The starting design was an antibody Fv modelled against a helical face of an archaeal NTP pyrophosphohydrolase MazG-like domain-containing protein.

Target: MDLELKELQSKMKEMYFEKDSQRGIYATFTWLVEEVGELAEALLSNNLDSIQEELADVIAWTVSIANLEGIDIEEALKKKYKL

Starting design: VH: QVQLVQSGAEVKKPGSSVKVSCKASGGTSRKFIIGWVRQAPGQGLEWVGSVIMHRGRANYARKFQGRVTITADKSSNIAYMELTSLRFEDTAVYYCARDIDDPSVNRSGPDPTALEVWGQGTTVTVSS VL: QSALTQPPSASGSPGQSVTISCTGTYNDGENYIYASWYQQHAGKVPKLMIFETSRRASGVPDRFSGSKSGNTASLTVSGLQAEDEADYYCSSPSVVTQTSVFGGGTKLTVL

Residues are numbered sequentially along each chain; H: and L: mark the binder's heavy and light chains, and target residues carry no prefix. Basic side chains in CDR-H1 and CDR-H2 met an acidic patch formed by E34, E35, E38, E53, E54 and D57. CDR-H3 lay against Y16, W31 and W61, while the light chain covered E18, K19, Q22 and R23. All structures and changes in binding described here were computed, not measured. Each design was built on and compared with the best so far, called the baseline.

The first swap, H:K31P, replaced a CDR-H1 lysine that formed salt bridges with E35, E38, E54 and D57. It was expected to lower affinity. Proline made no steady contact, and neighbouring H:R30 lost its bridge to E54. The clustered carboxylates probably needed a positive partner here.

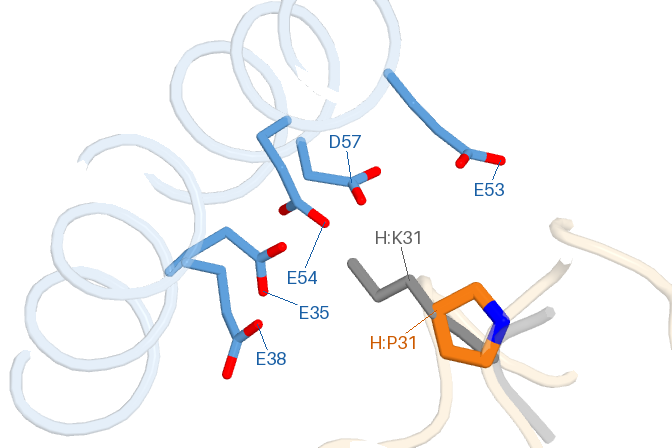
H:K31P near E35, E38, E54 and D57, with the old side chain gray, the new one orange and target residues blue. Here and below, any dashes link polar atoms that lie close in one sampled model; some don't hold up in repeat predictions, and the text doesn't count them.

H:P110F/H:D111W altered CDR-H3, where the proline rested on W31 and W61 and the aspartate lay against K19 and paired with R23. Predicted binding was looser. Phenylalanine kept W31 but lost W61, and tryptophan only grazed R23, suggesting that the bulky pair fitted poorly.

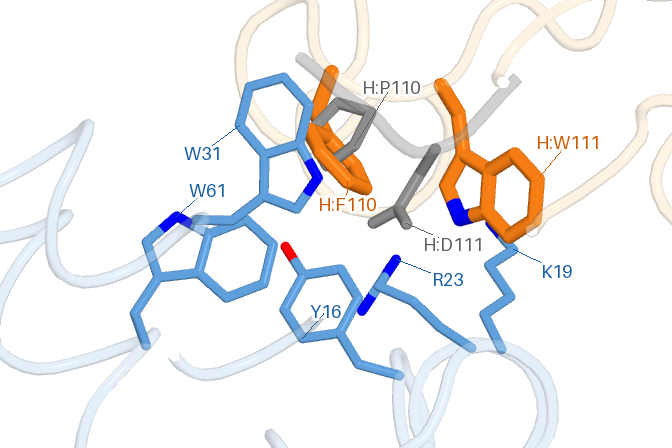
H:P110F/H:D111W with K19, R23, W31 and W61.

H:D111W/L:V96Y combined the same aspartate replacement with a swap at a CDR-L3 valine that brushed Q22 and R23. The prediction was unfavorable. Tryptophan now lay against K19 and R23 without a salt bridge, tyrosine merely skimmed R23, and L:V95 lost K19. Crowding was a possible cause, though neither swap was isolated.

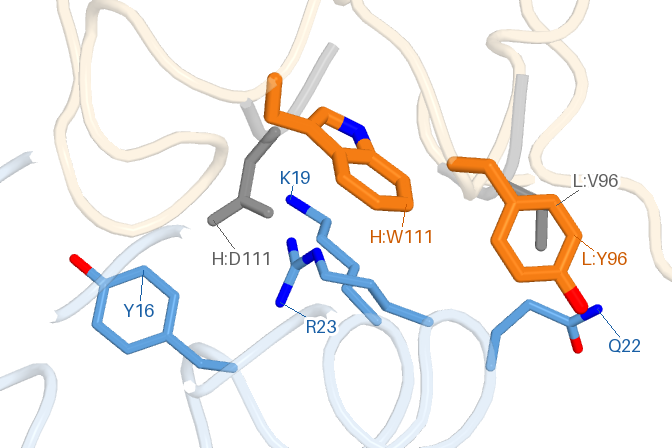
H:D111W/L:V96Y with K19, Q22 and R23.

With H:S104P, at a CDR-H3 serine in light contact with M15 and Y16, modelled binding was unaffected. The new residue's backbone hydrogen-bonded to Y16 while that of H:P103 ceased to, apparently an even exchange. The baseline stayed.

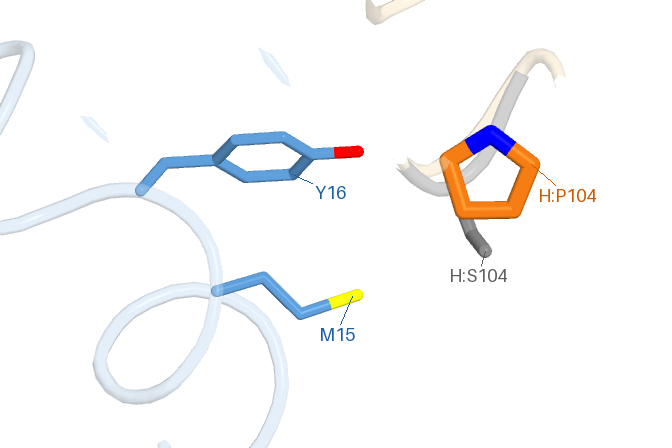
H:S104P beside M15 and Y16.

H:R107F/L:V95L replaced a CDR-H3 arginine that lay against Y16 and W61, paired with D20, hydrogen-bonded to S64 and sat near the like-charged R23. The CDR-L3 valine touched K19, Q22 and R23. Affinity was expected to fall. Leucine kept the valine's partners, while phenylalanine met M12, Y16, D57 and A60 but not W61. H:P110 also lost W61 and H:P103 its bond to Y16, so the ring may have unsettled the loop.

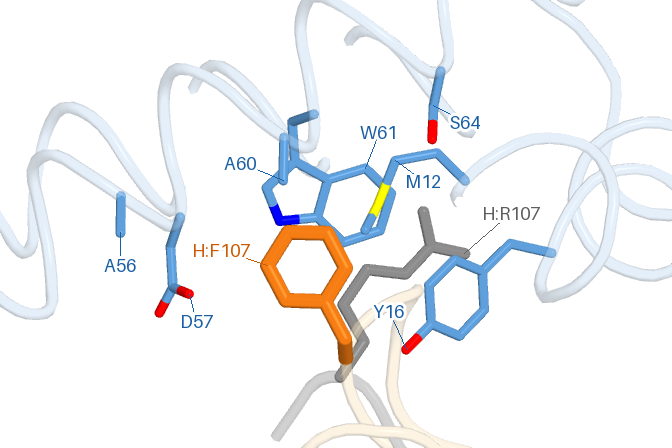
H:R107F with M12, Y16, D57, A60 and W61.

L:E52D shortened a CDR-L2 glutamate paired with K19. The modelled result was probably indistinguishable from the baseline, which was retained. Aspartate preserved the salt bridge, suggesting that either acid could reach the flexible lysine.

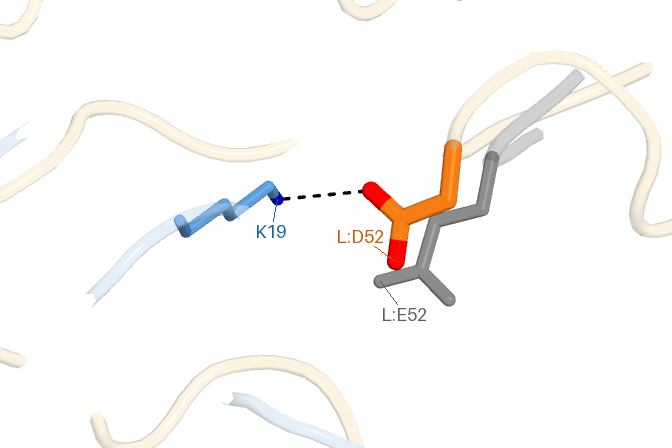
L:E52D beside K19.

H:R55L/H:N106Q changed a CDR-H2 arginine that lay along E34 and E38 and formed salt bridges with both, plus a CDR-H3 asparagine with no steady contact. The prediction was favorable, and this design became the baseline. Leucine settled against W31 and E34, while glutamine remained unengaged. In CDR-H3, H:P110 gained a backbone hydrogen bond to R23 and H:D111 a salt bridge to K19. Nonpolar contact with W31 may have outweighed exposed ion pairs, which are costly to desolvate, although the swaps shared the credit.

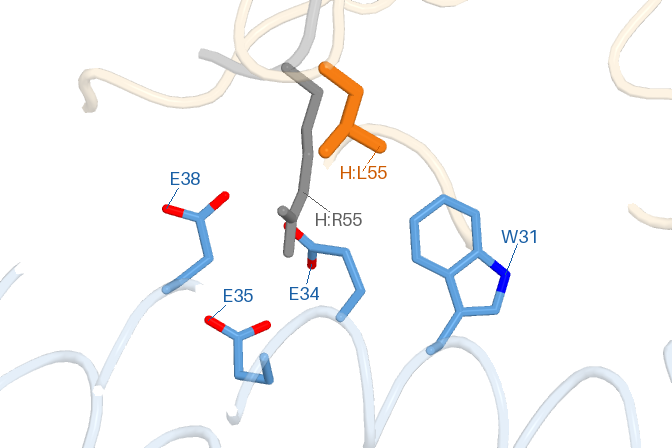
H:R55L with W31, E34 and E38.

With H:P110K, at the proline that touched W31 and W61 and bonded to R23 through its backbone, predicted binding improved, and the swap was carried forward. Lysine kept those contacts and added salt bridges to E34, E35 and E38. It appeared to suit both sides of the site, laying its hydrocarbon stem against the tryptophans and delivering its charge to the acids.

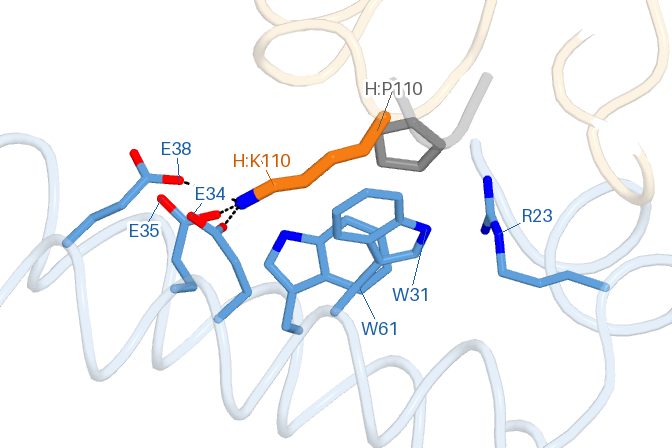
H:P110K with R23, W31, E34, E35, E38 and W61.

H:D111Q removed the charge from the aspartate that touched K19 and paired with R23. It was expected to leave affinity intact and was not adopted. Glutamine kept K19 but lost the salt bridge, while framework H:K74 gained one with E41. The R23 pairing was either dispensable or compensated elsewhere.

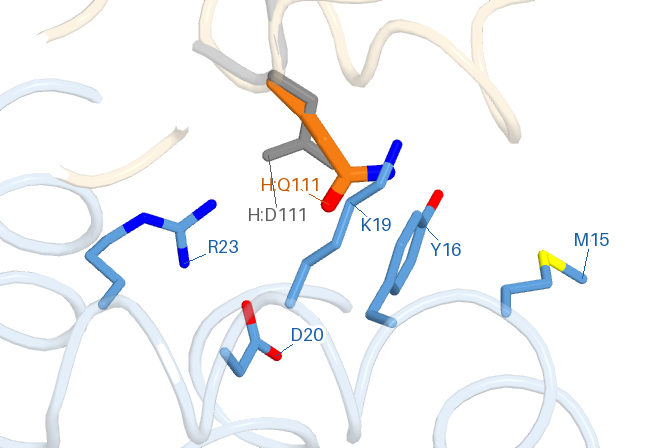
H:D111Q near K19 and R23.

H:R107Y/L:Y32W changed the arginine beside Y16, D20, R23 and W61, and a CDR-L1 tyrosine resting on E18 and Q22. Binding was computed to be looser. The new tyrosine contacted Y16, A60 and W61 and hydrogen-bonded to S64, but tryptophan only brushed Q22. H:K110 lost W61 and its backbone bond to R23, hinting again that a ring at H:107 disturbed its neighbours.

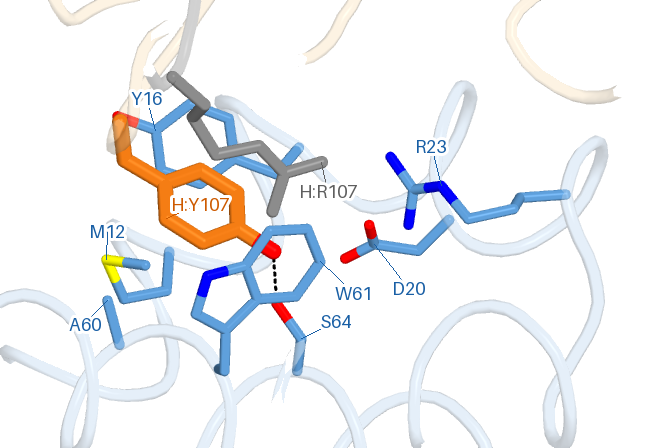
H:R107Y with Y16, A60, W61 and S64.

H:R107G/L:Y34F stripped away the same arginine side chain and the hydroxyl of a CDR-L1 tyrosine that touched E18 and K19 and hydrogen-bonded to E18. The prediction was strongly unfavorable. Glycine scarcely reached W61, and H:K110 lost both W61 and its bond to R23. Phenylalanine stayed against E18 and K19 without the hydrogen bond. An unfilled space between Y16 and W61 was the likeliest cause, though the missing hydroxyl may have contributed.

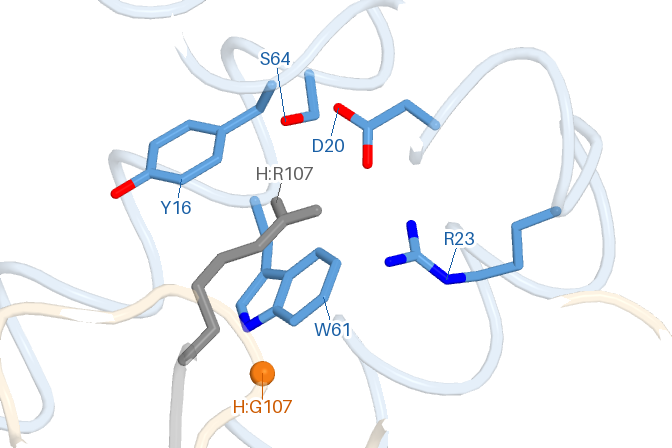
H:R107G with Y16, D20, R23, W61 and S64.

With L:E30Q/L:Y32W, at a CDR-L1 glutamate lacking steady contact and the tyrosine on E18 and Q22, modelled binding was unaffected, and the baseline stood. Glutamine grazed Q22, and tryptophan held no steady contact. This tolerance suggested that H:R107Y had caused the earlier decline seen with L:Y32W.

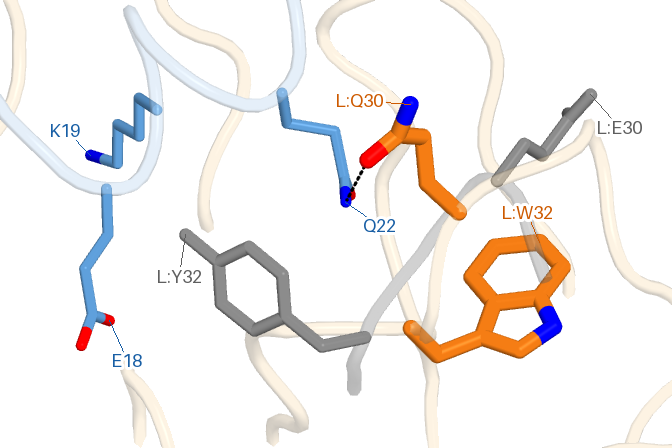
L:E30Q/L:Y32W near E18, K19 and Q22.

H:L55Q put a polar amide in place of the leucine, which in this baseline rested on E34. It was expected to lower affinity. Glutamine hydrogen-bonded to E34, but that bond apparently did not repay the lost nonpolar contact. Being a single swap, it supported a role for the leucine itself.

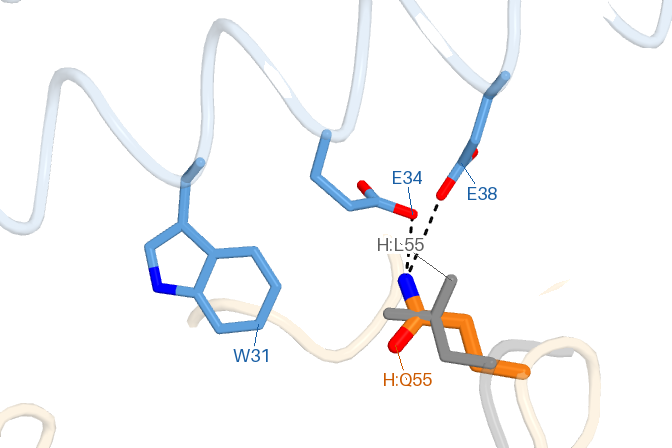
H:L55Q with W31, E34 and E38.

H:K110R kept the charge of the lysine that spanned W31, W61, E34, E35 and E38 and bonded to R23 through its backbone. Predicted binding was looser. Arginine retained the side-chain contacts and lost only the backbone bond. The contacts explained little, though the broad guanidinium may have fitted less well than a compact ammonium group.

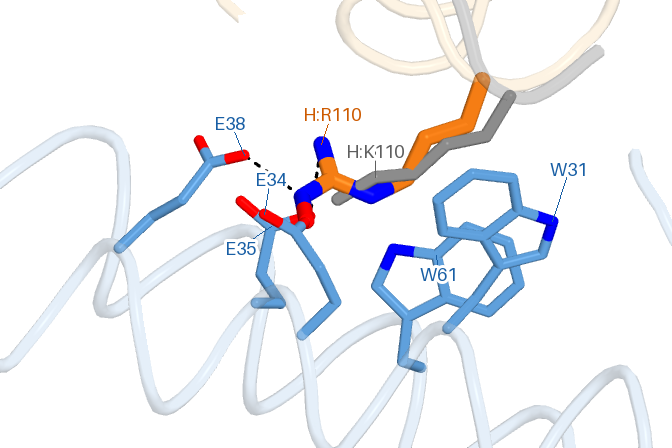
H:K110R with W31, E34, E35, E38 and W61.

H:S29G removed a CDR-H1 side chain with no steady target contact. The prediction was neutral, and the swap was not kept. Glycine was equally unengaged, as expected for a position outside the working interface.

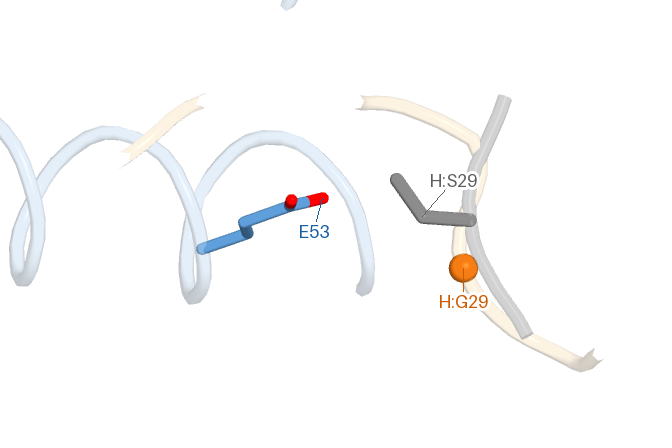
H:S29G near E53.

With H:L55R/L:N31R, at the leucine on E34 and a CDR-L1 asparagine that skimmed Q22, modelled binding suffered. The restored H:R55 lay along E34 and E38 and formed salt bridges with E34 and E41, while L:R31 made a backbone hydrogen bond to Q22. The result fitted a preference for leucine at H:55, although the added charge near K19 and R23 could also have hurt.

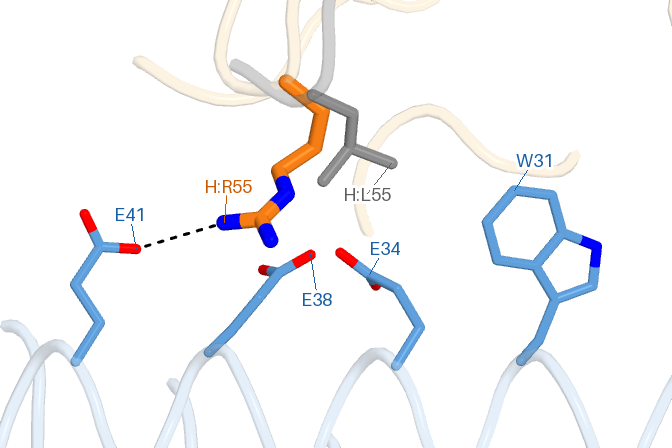
H:L55R with W31, E34, E38 and E41.

L:E30F placed an aromatic ring at the unengaged CDR-L1 glutamate. Affinity was expected to remain intact, and the baseline was kept. Phenylalanine found no steady partner. H:K110 lost its backbone bond to R23 without evident penalty, so that bond was probably not essential.

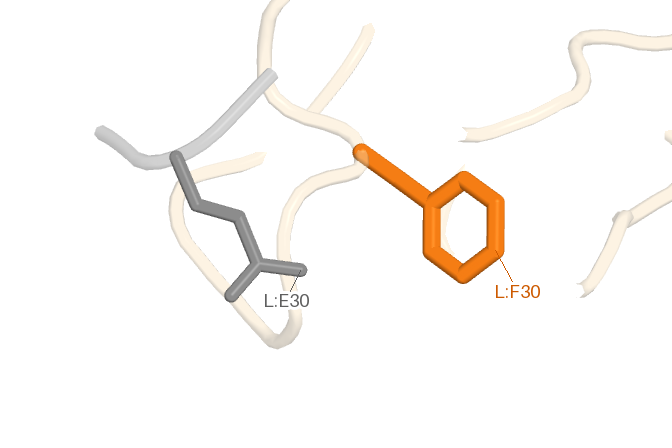
L:E30F, with the old binder laid onto the new pose and no target residue close enough to be drawn.

H:D99E/H:R107L changed a CDR-H3 aspartate without steady contact and the arginine that lay against Y16 and W61, paired with D20 and sat near R23. Predicted binding was tighter, and this design became the baseline. Glutamate stayed unengaged, while leucine nestled against Y16, A60 and W61. H:K110 lost its bond to R23 but kept W61, unlike with tyrosine or glycine at H:107. Leucine probably filled the pocket without crowding it and relieved repulsion from R23, though a contribution from H:D99E could not be excluded.

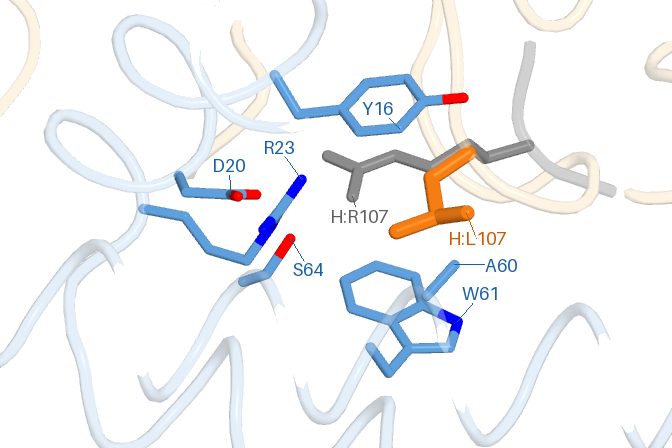
H:R107L with Y16, D20, R23, A60 and W61.

The best design overall therefore carried H:R55L/H:D99E/H:N106Q/H:R107L/H:P110K. It was predicted to bind far better than the starting design, and its interface was modelled with confidence.

Final design: VH: QVQLVQSGAEVKKPGSSVKVSCKASGGTSRKFIIGWVRQAPGQGLEWVGSVIMHLGRANYARKFQGRVTITADKSSNIAYMELTSLRFEDTAVYYCAREIDDPSVQLSGKDPTALEVWGQGTTVTVSS VL: QSALTQPPSASGSPGQSVTISCTGTYNDGENYIYASWYQQHAGKVPKLMIFETSRRASGVPDRFSGSKSGNTASLTVSGLQAEDEADYYCSSPSVVTQTSVFGGGTKLTVL

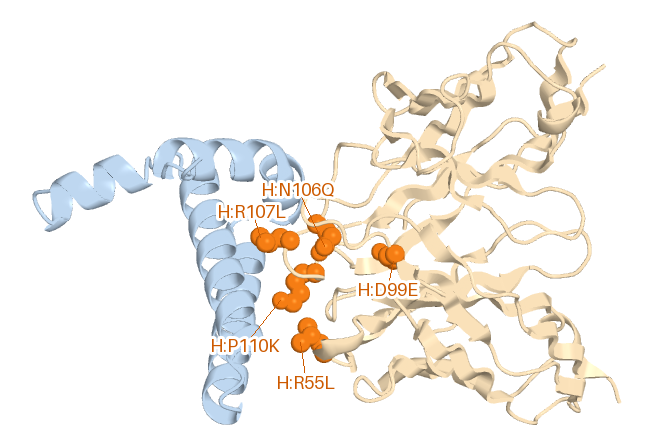
The whole final complex, with the target pale blue, the binder pale orange and side chains that differ from the start shown as orange spheres.

For this target, the predictions favored lysines directed into the acidic patch and medium-sized aliphatic side chains against the neighbouring aromatics. H:K31 paired with E35, E38, E54 and D57, supported by H:R30 at E53 and E54. H:K110 crossed W31 and W61 to reach E34, E35 and E38, and did better than proline or arginine. Leucine was preferred at H:55, against W31 and E34, and at H:107, among Y16, A60 and W61, even at the price of salt bridges.

Around E18, K19, Q22 and R23, the best design retained H:D111, L:Y32, L:Y34, L:E52 and L:V95. This edge looked more tolerant, accepting glutamine at H:111 and aspartate at L:52, while swaps at the unengaged H:29 and L:30 offered nothing. The predictions argued against proline at H:31 and against glutamine or arginine at H:55. On the weaker evidence of paired swaps, they also disfavored glycine at H:107 and large rings at H:107, H:110 or H:111.